Scientist: The target is large ribosomal subunit protein uL24 from a Marinimicrobia bacterium: MNKIKREDTVMVLAGSYKGESGRVVKIIKEKNRAIVEGINKAKKHIRPTQDNPQGGIIEKELSINLSNLGLMNKGKLVKVGFGIDKDGKRYRINKKNGNKID

The starting nanobody, numbered sequentially along its chain, is: QVQLVESGGGLVQAGGSLRLSCTASGRTSSIATVAWFRQAPGKERDRVSAINLDYDITWYHDSVKGRFTISRDNAKNTVYLQMNSLKPEDTAVYYCAARVYSPTRPGSPDEYWGQGTQVTVSS

The two are predicted to dock like this:
């Protein structure tokens, strides 16, 4: 079970968008990265091709390393821990106060 | 629901200083971050500096590190950008932007922009 999941609200802790937050749109587990809505945008020059004669410049949201993201819960940064429920399934907790996140 | 007004721009000689102000009104307690952007004629709008008001986390673009300082005065609902050692390439319209959390949509904050203030640095 990962500390950061799709649809979480996260804060960027390092880099160009440090201090900004947004919703996790996609987790890229094999690269330990996530795409966060409205964060880490880059301009990408799309060359005209036979299949895309228009070309141009677009903004594209790039992935961010999960180690540079902090989970937001109820509007606050939390340190994530894990508990086990009656059925043996893991769930996330706020390590500071023990409250369930999920 | 949030209005932002920039002030403090003007004409200054290279090496000089200016302090920009971004004053917020309306639902100011919901503002999470304030960022300064700049746009020179014919250029894209670039992010210059930002502050997270809940955690006092600051960020600076490499081109302004050591010269610009972002700060805040909560009593006045104002964020400042102190710009020192100004260069002609700092010439631009400077905008402040605020991202506002909603308790019901915390992962999708609204974004509000000021009208911009001109900074001109002459050589």
């Amino acid at each position: 079970m990962n500390k950061i999941k799709r649809e979480d609200t996260v804060m960027v802790l390092a880099g160009s968008y440090k201090g900004e937050s947004g919703r996790v749109v996609k987790i890229i587990k094999e690269k330990n990265r996530a795409i966060v809505e409205g964060i880490n945008k880059a301009k990408k020059h799309i060359r005209p091709t036979q299949d895309n004669p228009q070309g141009g410049i677009i903004e594209k949201e790039l992935s961010i390393n999960l180690s540079n993201l902090g989970l937001m819960n109820k509007g606050k940064l939390v340190k994530v821990g894990f508990g086990i429920d009656k059925d043996g399934k893991r769930y996330r907790i706020n390590k500071k106060n023990g409250n369930k996140i999920d | 629901q949030v209005q932002l007004v920039e002030s403090g721009g003007g004409l200054v000689q290279a090496g000089g200083s200016l302090r920009l102000s971004c004053t917020a009104s309306g639902r100011t307690s919901s503002i999470a971050t304030v960022a300064w952007f700049r746009q020179a004629p014919g250029k894209e709008r670039d992010r210059v500096s930002a502050i997270n008001l809940d955690y006092d986390i600051t960020w600076y673009h490499d081109s302004v590190k050591g010269r610009f300082t972002i700060s805040r005065d909560n009593a006045k609902n104002t964020v400042y950008l102190q710009m020192n050692s100004l260069k002609p390439e700092d010439t631009a319209v400077y905008y402040c932007a605020a991202r506002v959390y909603s308790p019901t949509r915390p992962g999708s904050p609204d974004e509000y922009w000021g009208q911009g203030t001109q900074v001109t640095v002459s050589s």

Colleague: All structures and binding effects here are predicted by computation, not measured in a laboratory.

Scientist: The first step is Y101S in the nanobody's CDR3, where the tyrosine rests against target S21. What happens?

Colleague: It is predicted to diminish binding sharply. No reliable pose emerges, perhaps because serine cannot fill the space of an aromatic ring. The starting design remains the template.

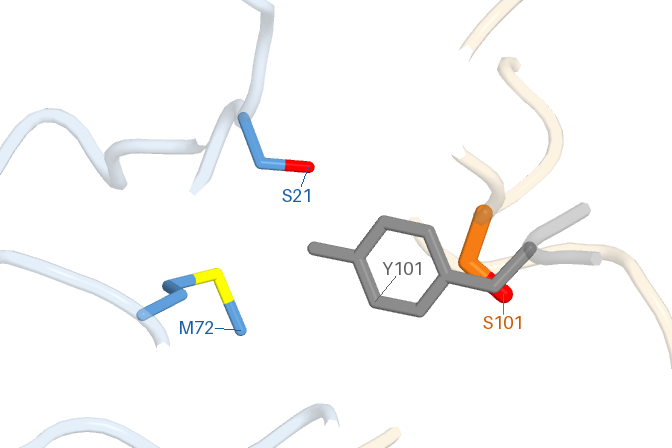
Y101S near target S21 and M72, with the old side chain gray, the new one orange and target residues blue. Here and below, any dashes link polar atoms that lie close in one sampled model; a bond that most other predictions lack is treated as absent in the text.

Scientist: What about S30G+T104V+S108G? S30 in CDR1 and T104 in CDR3 have no lasting target contacts, while S108 in CDR3 grazes target R23 and E37.

Colleague: The modelled interface deteriorates, and placement becomes uncertain. Such faint contacts don't explain it, though extra glycines might loosen the loops.

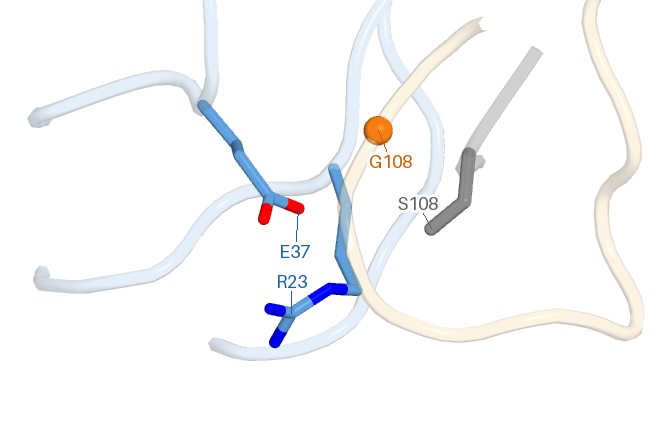
S108G beside target R23 and E37.

Scientist: Next is N52M+W59F+G107E. In CDR2, N52 hydrogen-bonds to the backbone of target G19, and W59 to that of G15 while lying against S16 and K18. G107 in CDR3 makes backbone hydrogen bonds with target T9 and R23.

Colleague: That is predicted to be very harmful, leaving no dependable pose. Methionine and phenylalanine lack the old hydrogen-bonding groups, and glutamate adds bulk and charge, but their effects can't be separated.

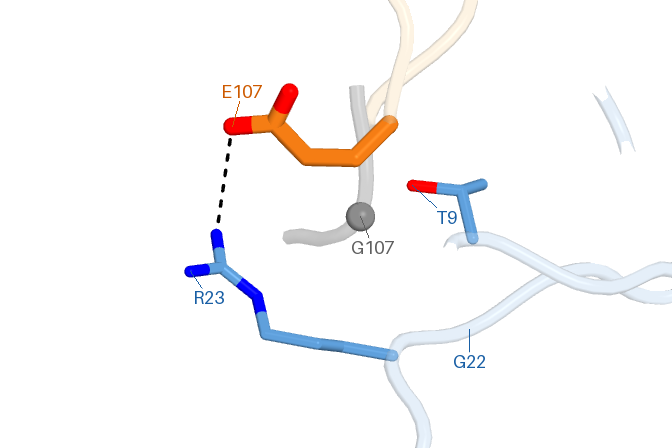
G107E near target T9, G22 and R23.

Scientist: And N52Y alone, replacing the asparagine that bonds to target G19?

Colleague: It is predicted to diminish binding, with no settled pose. A compact amide probably suits this close approach to the target backbone better than a ring.

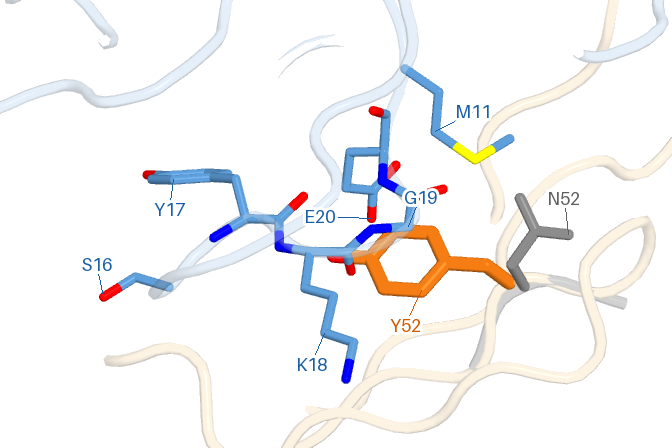
N52Y laid onto the earlier design's pose, near target K18, G19 and E20.

Scientist: How does A35V+I57V+T58L fare? A35 in CDR1 brushes target E20. In CDR2, I57 lies against target K18 and G19, and T58 just reaches K18.

Colleague: The combination is predicted to be harmful, and its pose is unresolved. Valine at 57 may cover less target surface, or either enlarged residue may crowd its neighbours.

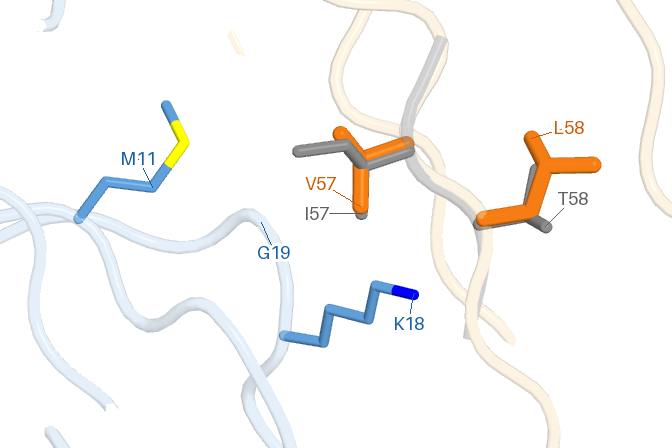
I57V+T58L near target M11, K18 and G19.

Scientist: Consider Y55E+R99T. Y55 in CDR2 nestles against target M11 and L77 and hydrogen-bonds to the L77 backbone. R99 in CDR3 forms a salt bridge with target E20 and bonds to the S21 backbone.

Colleague: The modelled interface deteriorates badly, with no trustworthy arrangement. Glutamate brings charge to a hydrophobic patch and threonine cannot form the salt bridge, so either could be responsible.

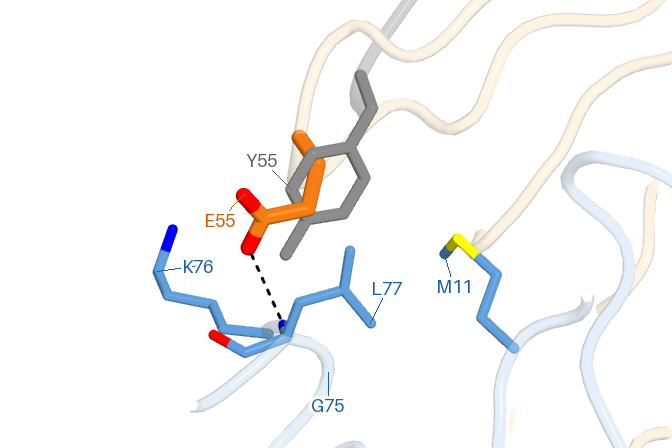
Y55E near target M11, K76 and L77.

Scientist: Does G107A matter, given that the glycine meets target T9 and R23 through its backbone?

Colleague: It is predicted to diminish binding greatly. The pose is uncertain, but glycine may permit a close approach or loop shape that a side chain disturbs.

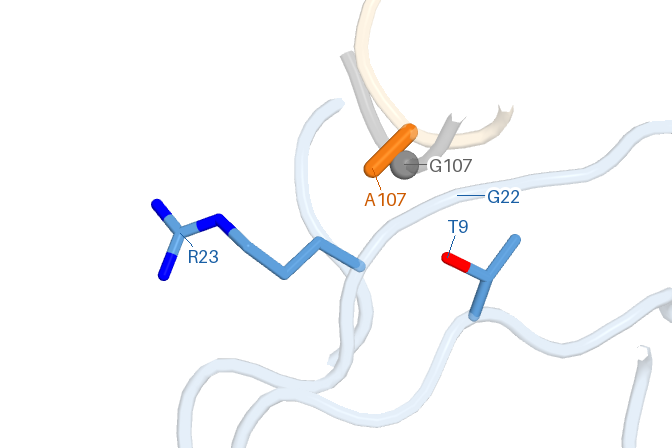
G107A beside target T9, G22 and R23.

Scientist: What of Y55L+T58S, changing the tyrosine on target M11 and L77 and the threonine that skims K18?

Colleague: The pair is predicted to be very harmful, with no clear pose. Leucine is hydrophobic but lacks tyrosine's flat ring and hydroxyl, which may matter, although T58S could contribute.

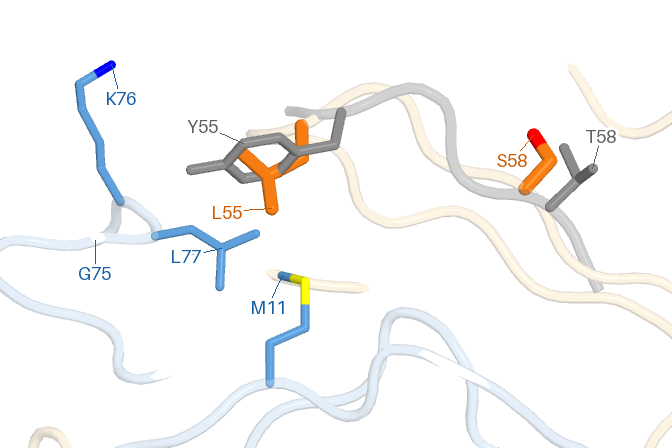
Y55L+T58S with target M11, K76 and L77.

Scientist: Now N52D+I57P+Y101F. The old residues contact target G19, K18 and G19, and S21, respectively.

Colleague: Predicted binding drops steeply, and the nanobody finds no convincing position. Aspartate cannot donate asparagine's hydrogen bond, proline constrains the backbone, and phenylalanine lacks a hydroxyl. Any of these might be costly.

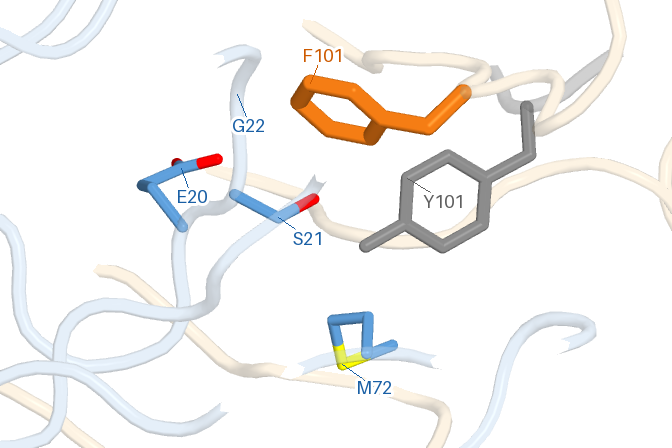
Y101F laid onto the earlier design's pose, near target S21 and M72.

Scientist: And R99S+P106K in CDR3? R99 bonds to target E20 and S21, while P106 lightly touches T9.

Colleague: Together they are predicted to be severely harmful, and no firm pose results. Losing the salt bridge is a plausible cause, as is losing proline's rigidity.

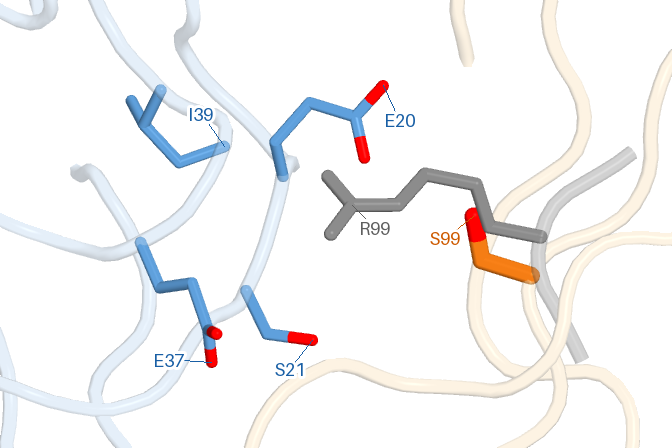
R99S near target E20, S21 and E37.

Scientist: Then comes I57Y+W59S. The isoleucine covers target K18 and G19, and the tryptophan contacts G15, S16 and K18.

Colleague: The modelled interface improves, and this becomes the template. Y57 keeps those contacts and also reaches target M11 and L77. S59 sits against target S16 and hydrogen-bonds to its backbone, while nanobody Y101 eases off target S21. Wider hydrophobic coverage or serine's closer fit may help, but neither is isolated.

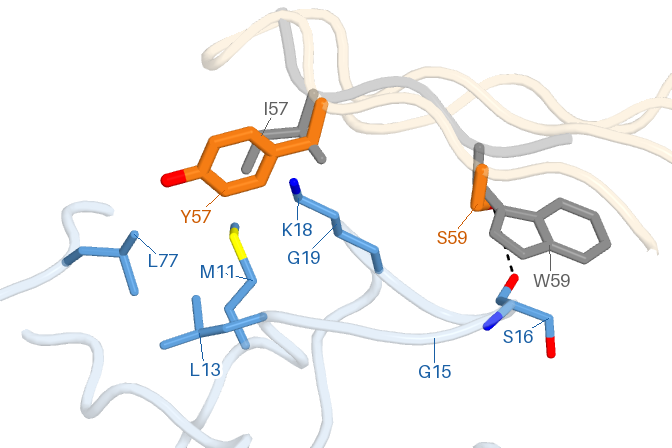
I57Y+W59S with target M11, S16, K18, G19 and L77.

Scientist: On that template, what does R99K do? The arginine engages target E20 and the S21 backbone.

Colleague: It is predicted to be harmful. Lysine keeps the salt bridge but loses the S21 bond, and nanobody T33 loses its hydrogen bond to target E20. Charge alone seems insufficient, as arginine's branched tip can serve several partners.

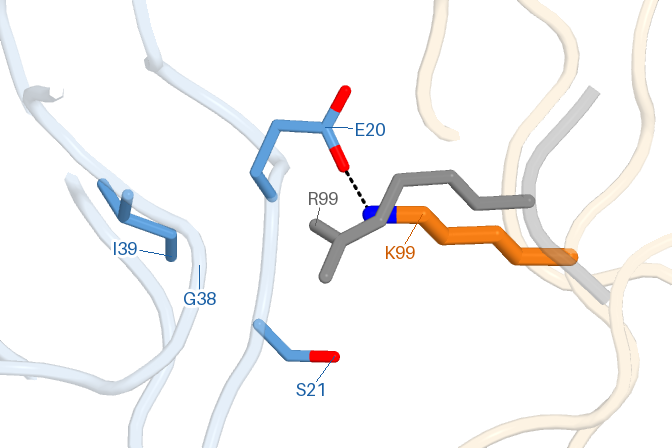
R99K near target E20 and S21.

Scientist: How about N52W+Y57I+G107D? N52 bonds to target G19, Y57 spans M11, K18, G19 and L77, and G107 pairs with the R23 backbone.

Colleague: The modelled interface deteriorates drastically, leaving the pose undetermined. Added bulk at 52 and 107 is suspect, since single substitutions at both are unfavorable, but Y57I's share is unknown.

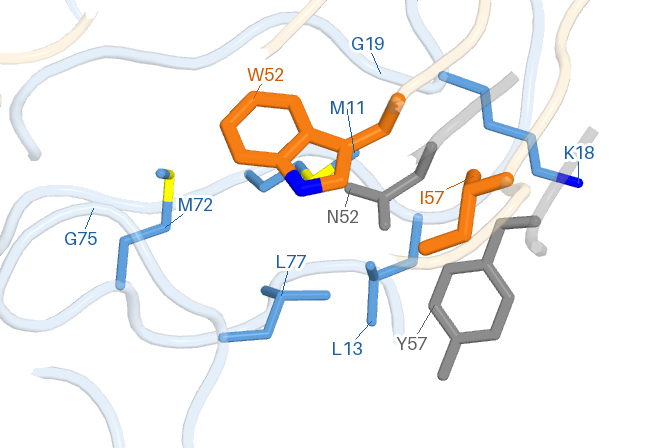
Y57I+N52W near target M11, K18, G19 and L77.

Scientist: And G107T alone, at that backbone hydrogen bond with target R23?

Colleague: It is predicted to diminish binding. Threonine leans on target T9 and R23, but the backbone bond disappears. Nanobody Y101 gains a bond to the target's S21 backbone as R99 loses its own. Side-chain contact apparently fails to replace glycine's backbone pairing.

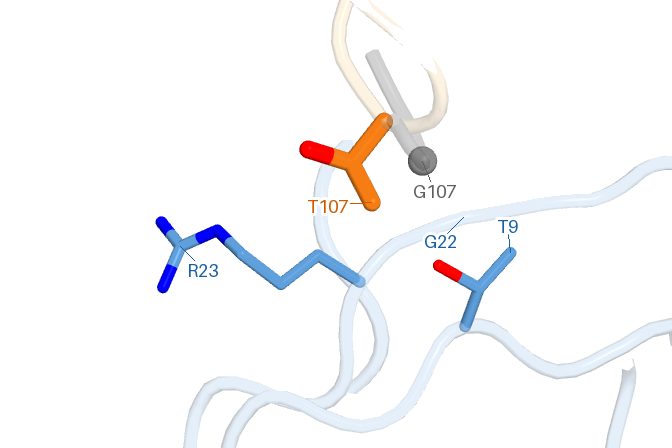
G107T beside target T9, G22 and R23.

Scientist: What follows from Y57F+G107E? The tyrosine covers target M11, K18, G19 and L77, and the glycine bonds to R23.

Colleague: A large loss of binding is predicted, with no credible pose. Replacing glycine is the likelier cause, given G107A and G107T, though the missing hydroxyl may count too.

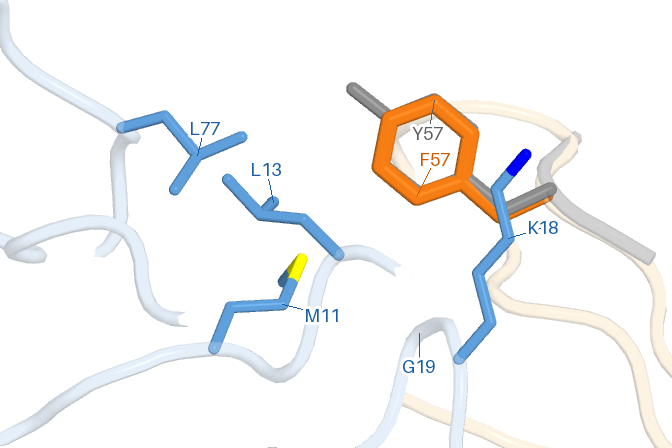
Y57F near target M11, K18, G19 and L77.

Scientist: Take P109L in CDR3, where the proline only skims target S21.

Colleague: This is predicted to boost binding and joins the template. Leucine lightly touches target S21 and G22, while framework R47 loses some contact with target E20. The contacts hardly explain the gain, so perhaps removing proline lets the loop settle.

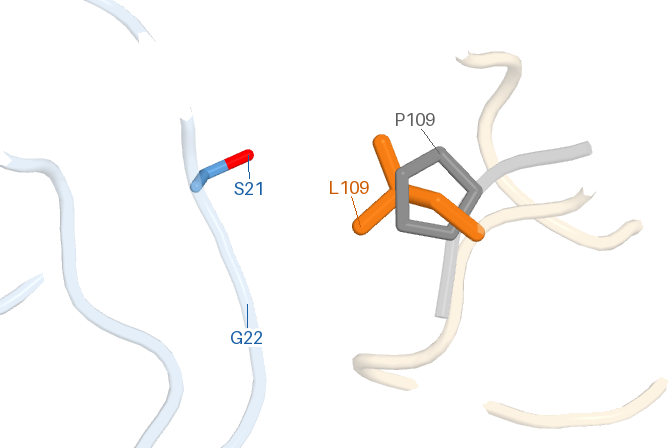
P109L beside target S21 and G22.

Scientist: And Y57I+T58R+Y101W? Y57 now lies against target M11, K18 and G19, T58 brushes K18, and Y101 grazes S21 and M72.

Colleague: The set is predicted to be helpful and is carried forward. W101 presses against target T9, S21 and M72, I57 retains K18 and G19, and R58 still only brushes K18. Nanobody G107 regains its bond to target T9 and L109 settles against S21, while S59 packs less against S16. The broader indole ring plausibly helps, but no variant tests it alone.

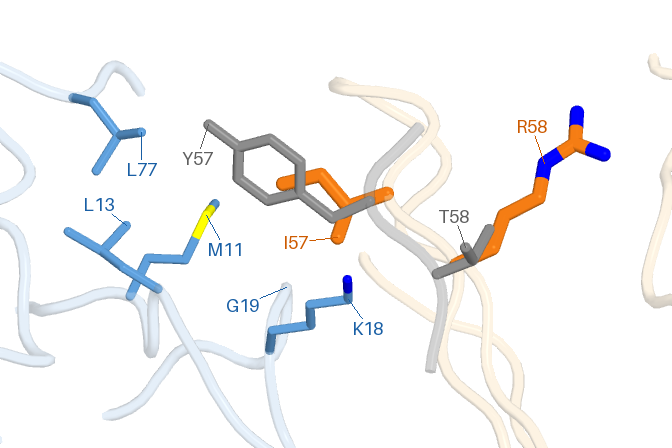
Y57I+T58R near target M11, K18, G19 and L77.

Scientist: Which design is best overall?

Colleague: The one carrying T58R+W59S+Y101W+P109L, with isoleucine restored at 57. It is predicted to bind far better than the start, though its modelled interface is only moderately certain: QVQLVESGGGLVQAGGSLRLSCTASGRTSSIATVAWFRQAPGKERDRVSAINLDYDIRSYHDSVKGRFTISRDNAKNTVYLQMNSLKPEDTAVYYCAARVWSPTRPGSLDEYWGQGTQVTVSS

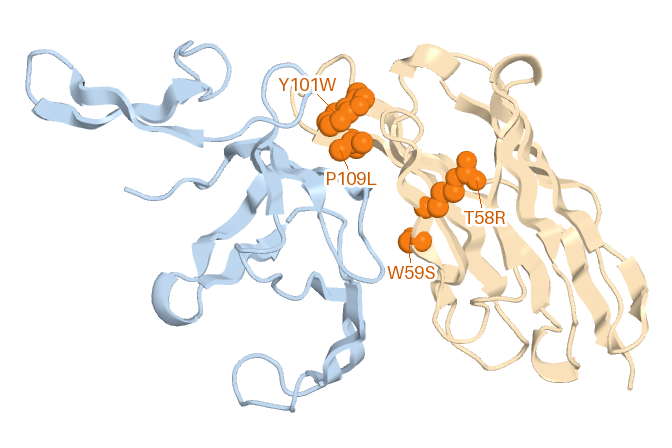
The final complex, with the target pale blue, the nanobody pale orange and side chains that differ from the start as orange spheres.

Scientist: So what does this target want from a binder?

Colleague: The predictions favor a polar network around target E20, with salt bridges from nanobody R47 and R99 and a hydrogen bond from T33. They also favor compact side chains that bond to exposed target backbone, N52 at G19 and S59 at S16, and glycine at 107 beside target T9.

Around these, the best model places hydrophobic surfaces: Y55 on target M11 and L77, I57 on K18 and G19, W101 across T9, S21 and M72, and L109 on S21. Nanobody E44 and E111 add contacts with target K43 and K41, respectively, though neither is varied.

The predictions argue against a side chain at 107, a bulky ring at 52, serine at 101, or even lysine in place of R99. Replacing Y55 also looks risky, although that evidence comes only from combined substitutions.